The target was a NUDIX hydrolase from Pseudomonadota.

Target sequence: MHYQNPRNVVGVLPVLDDRILLCRRAIEPRYDKWTLPAGFMELGETTAQGAMRETQEEAGAQIELGPLYTVIDVPHAEQVHFFYLAKVLSEELYPGPESLEAAFFHLDDIPWTELAFRTIVTTLEHYIADLKTGVFPVHHYDIPVPFPKH

Starting nanobody, numbered sequentially along the chain: QVQLQESGGGLVQAGGSLRLSCTASGRTDGIKSMGWFRQAPGKEREFVATVLWRRGRTDYADSVKGRFTISRDNAKNTVYLQMNSLKPEDTAVYYCAAVVLFGSSSGNPDRYWGQGTQVTVSS

The two are predicted to dock like this:
């Protein structure tokens, strides 16, 4: 008998001044919806290495990786999500085959209703709140099961 | 690595106005927001107002909405707090704050404080 483990999703919140980088998905699930650059961690890499790799693959963005920012338990999807803050170094973007588009959004222009996943929504909500307080802790939490379940 | 200097505090009668200013110097390229906090004697420091640096999105504590206005001059690295209709309850030391992300000397987020300026509202 072998154990089945939850999968690790690794990604970044890429920041350029008062803008953030989003990718429009070219794949299922949630085709055509906006997400942060992220994907499954591969064997032999750290979460930081995977986050950097996914950003290059999905957006072709030049970044400097910052600190770990959100760690999100998603039990119903059998996943744990890790997002790093990252500094964008250039406006040049080269979206990969899994992205229809990559674009910068001002914080006031974030397409909240078109975000692909609850993990993206909550990460962005924390970021905007932390800009107000000036404190950016590692946020560790789970995604609540929607109510009612039936 | 960011220094903040407040000015404009003082004594004013209830109903009066004051304008605070705060100038940032040093490594300012990473500033994401600037704002004001205040601390009355015997109380914890509380949020007053903030402005995002590039587009100027503002937010205010409920206790000051409609009376205080925050604004900025990016060319001067300066933020202002216009305080109107002042009340004795507004008496506090007002601290300028700057939120820095991805500044040149650190990859970690930091919050910087000024020395504070006293505002006293007499009844």
């Amino acid at each position: 008998m072998h154990y089945q483990n939850p999968r690790n999703v690794v990604g970044v919140l890429p920041v350029l001044d008062d803008r953030i980088l989003l990718c429009r998905r070219a794949i299922e699930p949630r085709y055509d919806k906006w997400t942060l650059p992220a994907g499954f961690m591969e064997l032999g890499e750290t979460t930081a290495q995977g986050a950097m790799r996914e950003t290059q693959e999905e957006a072709g963005a030049q970044i400097e990786l910052g600190p770990l920012y959100t760690v999100i338990d998603v039990p119903h999807a059998e996943q744990v999500h890790f997002f790093y803050l990252a500094k964008v170094l250039s406006e040049e973007l080269y979206p990969g085959p899994e992205s229809l588009e990559a674009a910068f959004f001002h914080l006031d222009d974030i397409p909240w209703t078109e975000l692909a996943f609850r993990t993206i929504v909550t990460t962005l909500e924390h970021y905007i709140a932390d800009l107000k307080t000036g404190v950016f802790p590692v946020h560790h939490y789970d995604i609540p099961v929607p109510f009612p379940k039936h | 690595q960011v220094q903040l200097q407040e000015s404009g505090g003082g004594l004013v009668q209830a109903g009066g106005s004051l304008r605070l200013s705060c100038t940032a110097s040093g490594r300012t390229d990473g500033i994401k927001s600037m704002g004001w906090f205040r601390q009355a004697p015997g109380k914890e420091r509380e949020f007053v107002a903030t402005v995002l640096w590039r587009r100027g999105r503002t937010d205010y504590a409920d206790s000051v909405k409609g009376r205080f206005t925050i604004s900025r001059d990016n060319a001067k690295n300066t933020v202002y707090l216009q305080m109107n209709s002042l009340k004795p309850e507004d008496t506090a030391v007002y601290y300028c704050a700057a939120v820095v992300l991805f500044g040149s000397s650190s990859g970690n987020p930091d919050r910087y404080w000024g020395q504070g300026t006293q505002v006293t509202v007499s009844s």

All structures and changes in binding described here were computed from predicted interfaces, and none was measured.

The first mutant combined p.Arg54Lys and p.Arg57Ile in CDR2 of the nanobody, and predicted binding was improved. Lys54 kept the salt bridge that arginine had made with Asp17 in a target loop, and it still lay against the neighbouring Asp18. Ile57 gave up a salt bridge with the target's helical Asp108 and packed against that residue instead. The nanobody's Arg55 picked up the pairing with Asp108, while its Arg111 lost some packing against target Thr133. The acidic patch may have been adequately served with one arginine fewer, although this mutant could not separate the effects of the two replacements. Both were carried forward, and it became the reference.

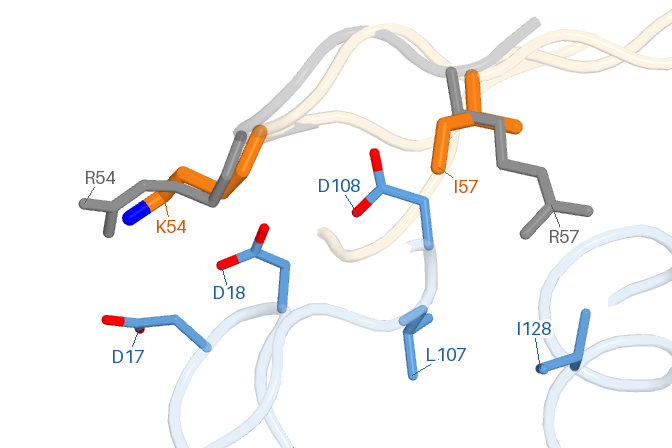
Replacements p.Arg54Lys and p.Arg57Ile near target Asp17, Asp18 and Asp108, with old side chains in gray, new ones in orange and target residues in blue. The close-ups each come from a single predicted structure, whose polar contacts are dashed; the description keeps to bonds found in a majority of the models.

With p.Phe102Asp in CDR3, the predicted effect was strongly negative. Phe102 had rested on target strand residues Val15, Leu85, Ala86 and Lys87, and the aspartate mutant could not be docked with confidence. That surface is largely nonpolar, so a short, charged side chain probably both covered too little of it and was costly to remove from water. Phenylalanine was retained.

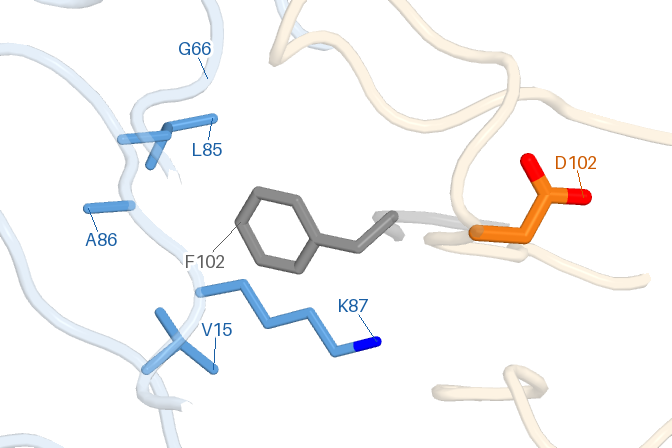
Replacement p.Phe102Asp, laid onto the reference pose, with target Val15, Leu85, Ala86 and Lys87.

The CDR3 replacement p.Val99Ile reduced predicted binding. Like valine, isoleucine sat against Gly134 and Phe136 in a target loop. Elsewhere, the nanobody's Lys32 gained contact with target Asp17, and its Leu52 with target Leu131. These contacts did not explain the loss, though the extra carbon may have been awkward in a space that valine already filled. The reference stayed the same.

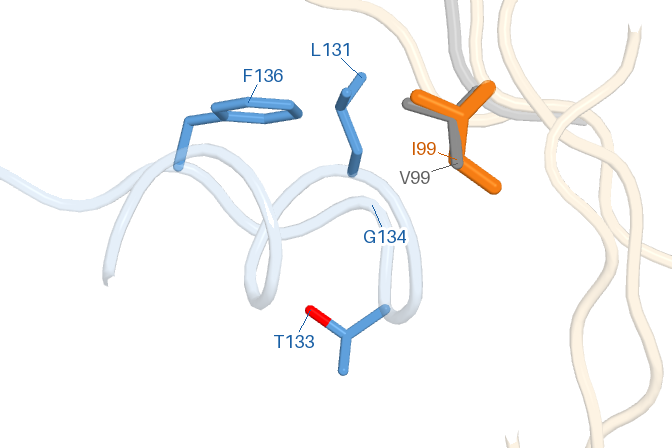
Replacement p.Val99Ile beside target Leu131, Thr133, Gly134 and Phe136.

The modelled interface improved with p.Gly107Leu, also in CDR3. Glycine had only grazed the target's Pro67, whereas leucine reached the strand residues Glu64 and Lys87 and packed against them. Although both are charged at their tips, their side chains have hydrocarbon stems on which a leucine can rest, and this added surface was a likely source of the gain. The mutant became the reference.

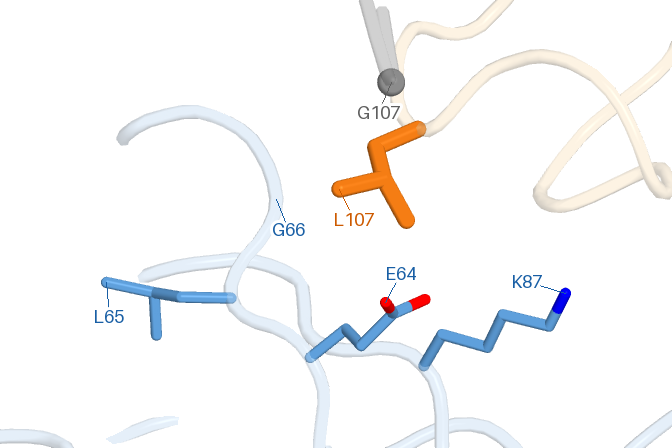
Replacement p.Gly107Leu with target Glu64, Leu65, Gly66 and Lys87.

For p.Gly103Asp in CDR3, the predicted effect was positive. Both the old and the new residue made only marginal contact with target Lys87, so direct contacts offered no explanation. A longer-range attraction to that lysine was one possibility, and a less flexible loop after the loss of glycine was another. Asp103 was adopted into the reference.

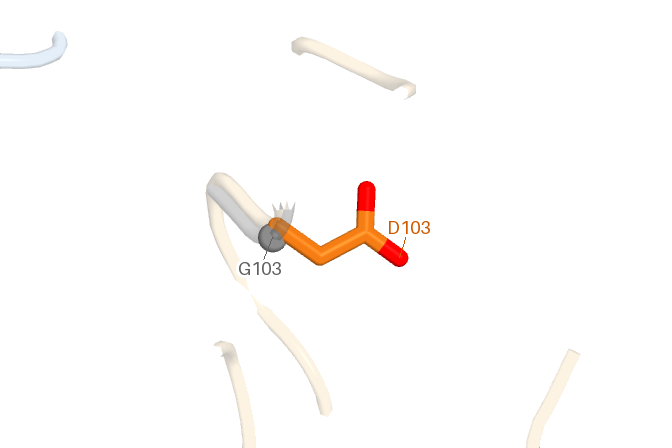
Replacement p.Gly103Asp, with no target residue close enough to be drawn.

Predicted binding was greatly reduced by p.Arg111Phe, near the end of CDR3. Arg111 had formed a hydrogen bond to the backbone of target Thr133 and had lain against Gly134, where a helix gives way to a loop. With phenylalanine, no reliable binding arrangement emerged. Helix ends often expose backbone carbonyls that welcome a positively charged hydrogen-bond donor, a role that a phenyl ring presumably could not fill. Arg111 was kept.

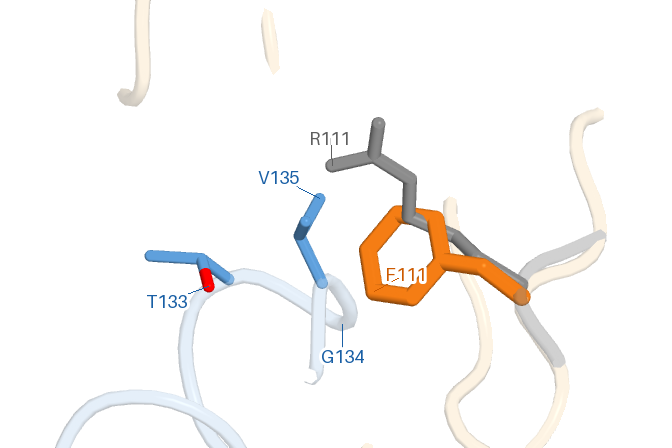
Replacement p.Arg111Phe, superimposed on the reference pose, with target Thr133, Gly134 and Val135.

When p.Arg55Ser in CDR2 was paired with p.Val99Ile in CDR3, the modelled interface deteriorated. Arg55 had packed against target His106 and formed salt bridges with Asp108 and Asp109. Ser55 instead made hydrogen bonds with target Asp18, including one through the backbone, while Ile99 touched the same Gly134 and Phe136 as valine had. Around target Asp17, the nanobody's Lys32 lost its hydrogen bond to the backbone, and Lys54 traded its salt bridge for simple packing. The lost charge pairs were a plausible cause, but p.Val99Ile had already been unfavorable alone, so the decline could not be assigned to either replacement. Neither was kept.

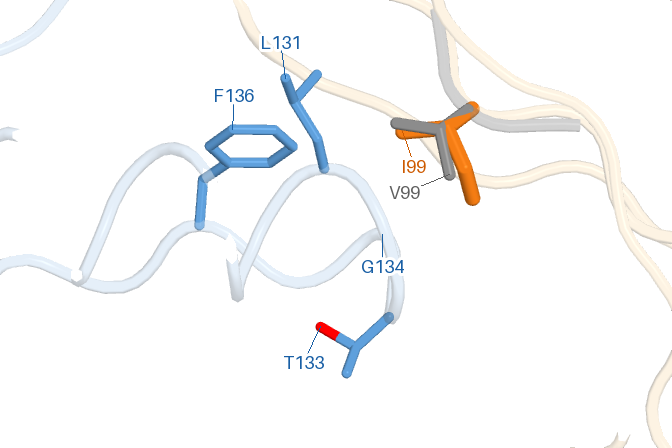
The p.Val99Ile replacement of this double mutant, with target Leu131, Thr133, Gly134 and Phe136.

Combining p.Ile57Arg in CDR2 with p.Val100Glu in CDR3 had a strongly negative predicted effect. Where Ile57 had packed against target Asp108, the restored arginine formed a salt bridge with it, and the nanobody's Arg55 lost its own bridge to that aspartate. Position 100 made no consistent contact with the target as either valine or glutamate. Any effect of the glutamate was therefore probably indirect, perhaps through the shape or charge of CDR3. The reference was unchanged.

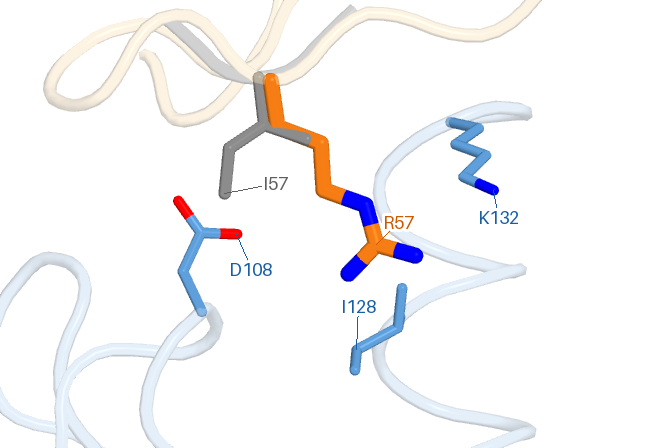
The p.Ile57Arg replacement of this double mutant, with target Asp108, Ile128 and Lys132.

On its own, p.Ile57Arg reduced predicted binding. Arg57 again exchanged the packing of isoleucine for a salt bridge with target Asp108, at the expense of the one made by Arg55. The nanobody's Lys32 also lost its hydrogen bond to the backbone of target Asp17. The two arginines appeared to compete for the same carboxylate, so the new salt bridge merely displaced an existing one. The decline was smaller than in the preceding double mutant, which suggested that p.Val100Glu had added to the harm there. Ile57 stayed in place.

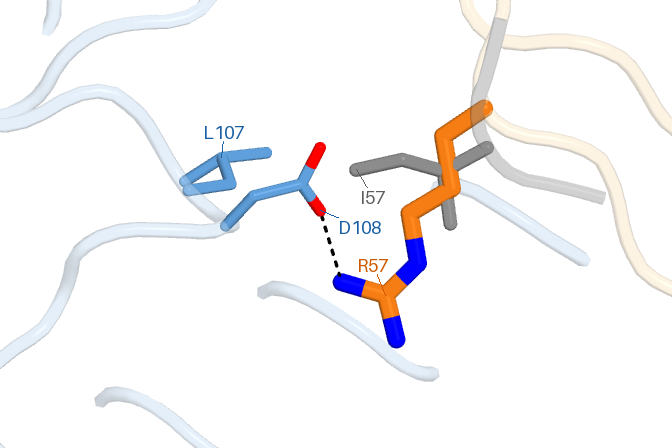
Replacement p.Ile57Arg next to target Leu107 and Asp108.

The modelled interface deteriorated sharply with p.Leu107Gly, which restored the starting residue in CDR3. The packing against target Glu64 and Lys87 disappeared, and glycine found no lasting contact in its place. The nanobody's framework residue Phe37 also lost touch with target Thr133. This agreed with the earlier gain from leucine and suggested that its side chain helped to seat the nanobody as a whole. Leucine was retained.

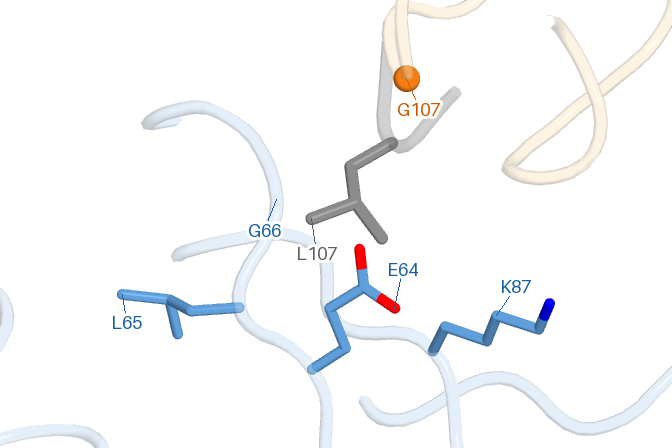
Replacement p.Leu107Gly with target Glu64, Leu65, Gly66 and Lys87.

As a single replacement, p.Arg55Ser had a negative predicted effect. The CDR2 serine again formed hydrogen bonds with target Asp18, in place of arginine's packing on His106 and its salt bridges with Asp108 and Asp109. The nanobody's Lys54 gained packing against target Asp17, but Lys32 lost its hydrogen bond to that residue's backbone. The new bonds from a short, neutral side chain apparently did not make up for leaving the acidic helix without its partner. The mutant was not carried forward.

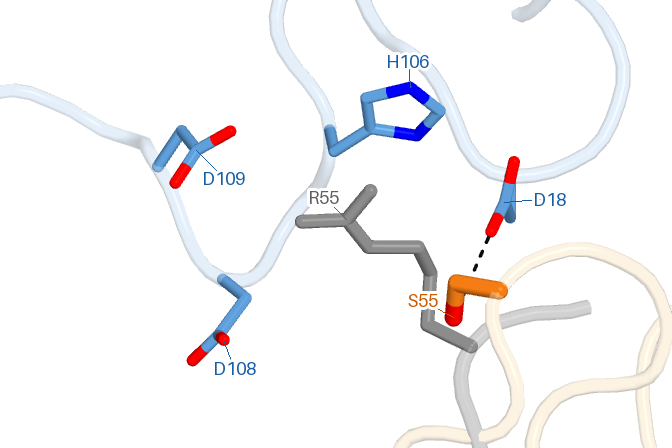
Replacement p.Arg55Ser among target Asp18, His106, Asp108 and Asp109.

Predicted binding was also reduced with p.Arg55Lys, a conservative replacement at the same position. Lysine preserved the packing against target His106 and the salt bridge with Asp108, but it did not pair with Asp109. Taken with the serine result, this suggested that positive charge was only part of the requirement. Arginine's broad guanidinium group can span neighbouring carboxylates more easily than the compact amino group of lysine. The reference kept Arg55.

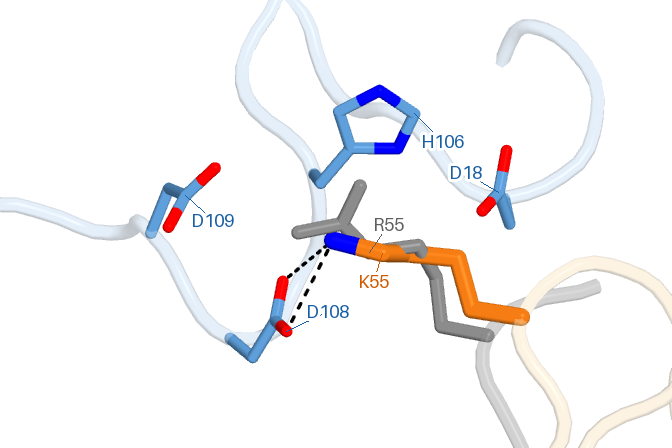
Replacement p.Arg55Lys among target Asp18, His106, Asp108 and Asp109.

In CDR1, p.Lys32Thr caused a large reduction in predicted binding. Lys32 had both packed against the target's helical Leu131 and formed a hydrogen bond to the backbone of Asp17, and threonine kept only the packing. The nanobody's Phe102 lost contact with target Val15, while Lys54 gained packing on target Asp17 and Leu101 on target Phe136. Threonine was probably too short to link the helix and the loop, and the other changes hinted that the nanobody had shifted as a result. Lysine was retained.

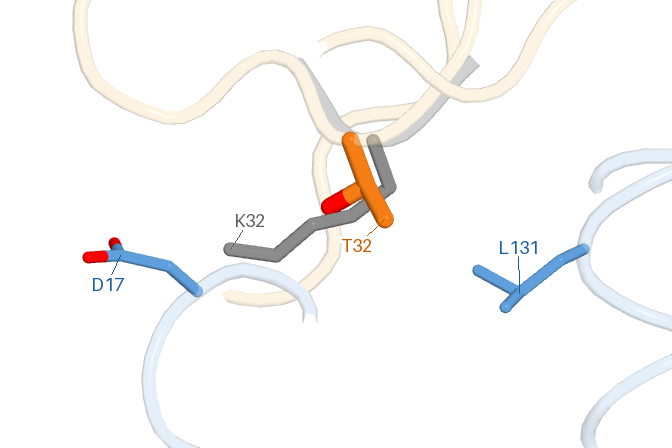
Replacement p.Lys32Thr with target Asp17 and Leu131.

A mutant carrying p.Val99Ile and p.Asn108Lys, both in CDR3, showed a marked deterioration of the modelled interface. Ile99 once more lay against target Gly134 and Phe136. Asn108 had only brushed target Pro67, and lysine made no stable contact at all. Such small changes did not account for so large a loss. Because p.Val99Ile alone had cost less in an earlier reference, the lysine may have contributed, but it was never tested separately. Neither replacement was adopted.

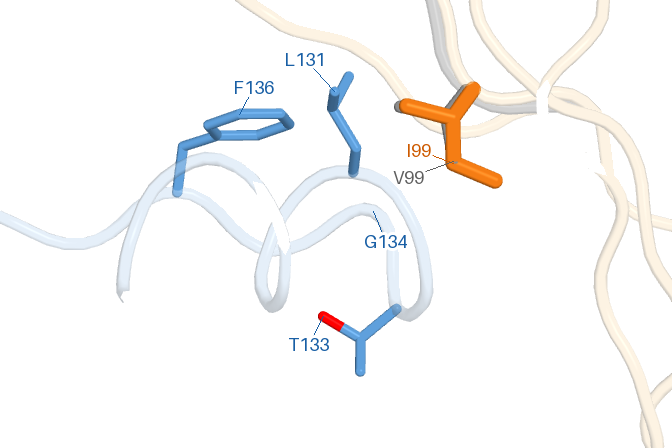
The p.Val99Ile replacement of this double mutant, shown with target Leu131, Thr133, Gly134 and Phe136.

The predicted effect of p.Leu101Lys in CDR3 was strongly negative. Leu101 had packed against Tyr127 in a target helix, and with lysine the placement of the nanobody became uncertain. As at the adjacent position 102, the likely problem was a charged group introduced where a nonpolar side chain had covered a hydrophobic surface. The reference kept Leu101.

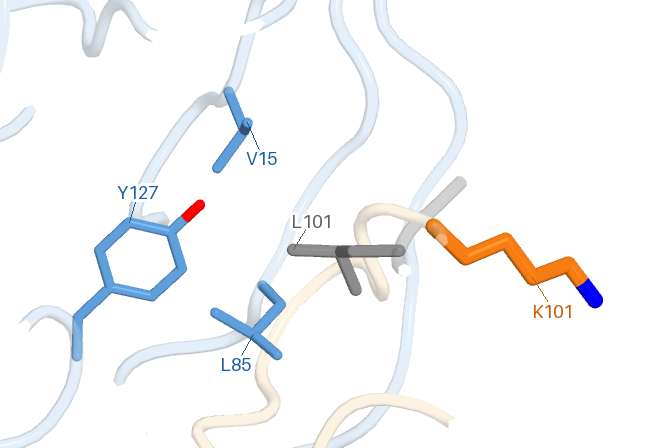
Replacement p.Leu101Lys, overlaid on the reference pose, with target Val15, Leu85 and Tyr127.

With p.Leu107Trp in CDR3, predicted binding was severely reduced. Leucine had fitted against target Glu64 and Lys87, whereas the tryptophan mutant yielded no dependable model of the complex. The large, rigid indole ring may not have fitted between CDR3 and the target's strands. Since glycine had also done worse than leucine, this site seemed to suit a nonpolar side chain of intermediate size. The replacement was not kept.

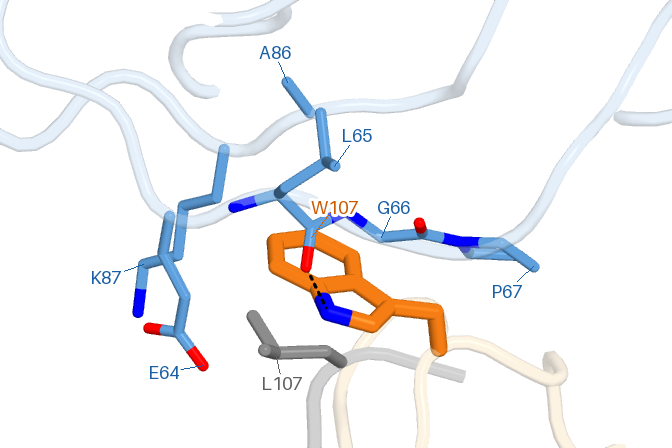
Replacement p.Leu107Trp with target Glu64, Leu65, Gly66, Pro67, Ala86 and Lys87.

The best design overall carried p.Arg54Lys, p.Arg57Ile, p.Gly103Asp and p.Gly107Leu. Its predicted binding was greatly improved over that of the starting nanobody, and its interface was modelled with confidence.

Final sequence: QVQLQESGGGLVQAGGSLRLSCTASGRTDGIKSMGWFRQAPGKEREFVATVLWKRGITDYADSVKGRFTISRDNAKNTVYLQMNSLKPEDTAVYYCAAVVLFDSSSLNPDRYWGQGTQVTVSS

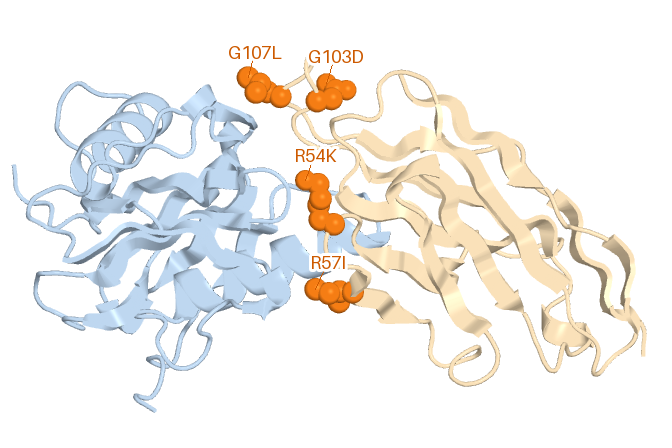
The whole final complex, with the target in pale blue, the nanobody in pale orange and the side chains that differed from the start as orange spheres.

Against this target, the predictions favored a nonpolar core in CDR3: Phe102 on the target's Val15 and Leu85 to Lys87, Leu101 on Tyr127, Val99 on Gly134 and Phe136, and a medium-sized Leu107 on Glu64 and Lys87. Around that core they favored long, basic side chains, with Lys32 reaching the backbone of target Asp17, Arg111 the backbone of Thr133, and Arg55 spanning Asp108 and Asp109. Position 57 did better with a nonpolar isoleucine than with a competing arginine, and Asp103 was preferred to glycine despite having little direct contact. Lys54 paired with target Asp17 but was never assessed alone. The nanobody's Ser33, Phe37, Thr50, Asp59 and Pro109 also contacted the target, with Asp59 forming a salt bridge to Lys132, but none of them was varied.

The predictions argued against charged residues at nanobody positions 101 and 102, shorter side chains at 32 and 55, an aromatic ring in place of Arg111, extra bulk at 99, and either glycine or tryptophan at 107. Less directly, they also disfavored Glu100 and Lys108, which were seen only in double mutants.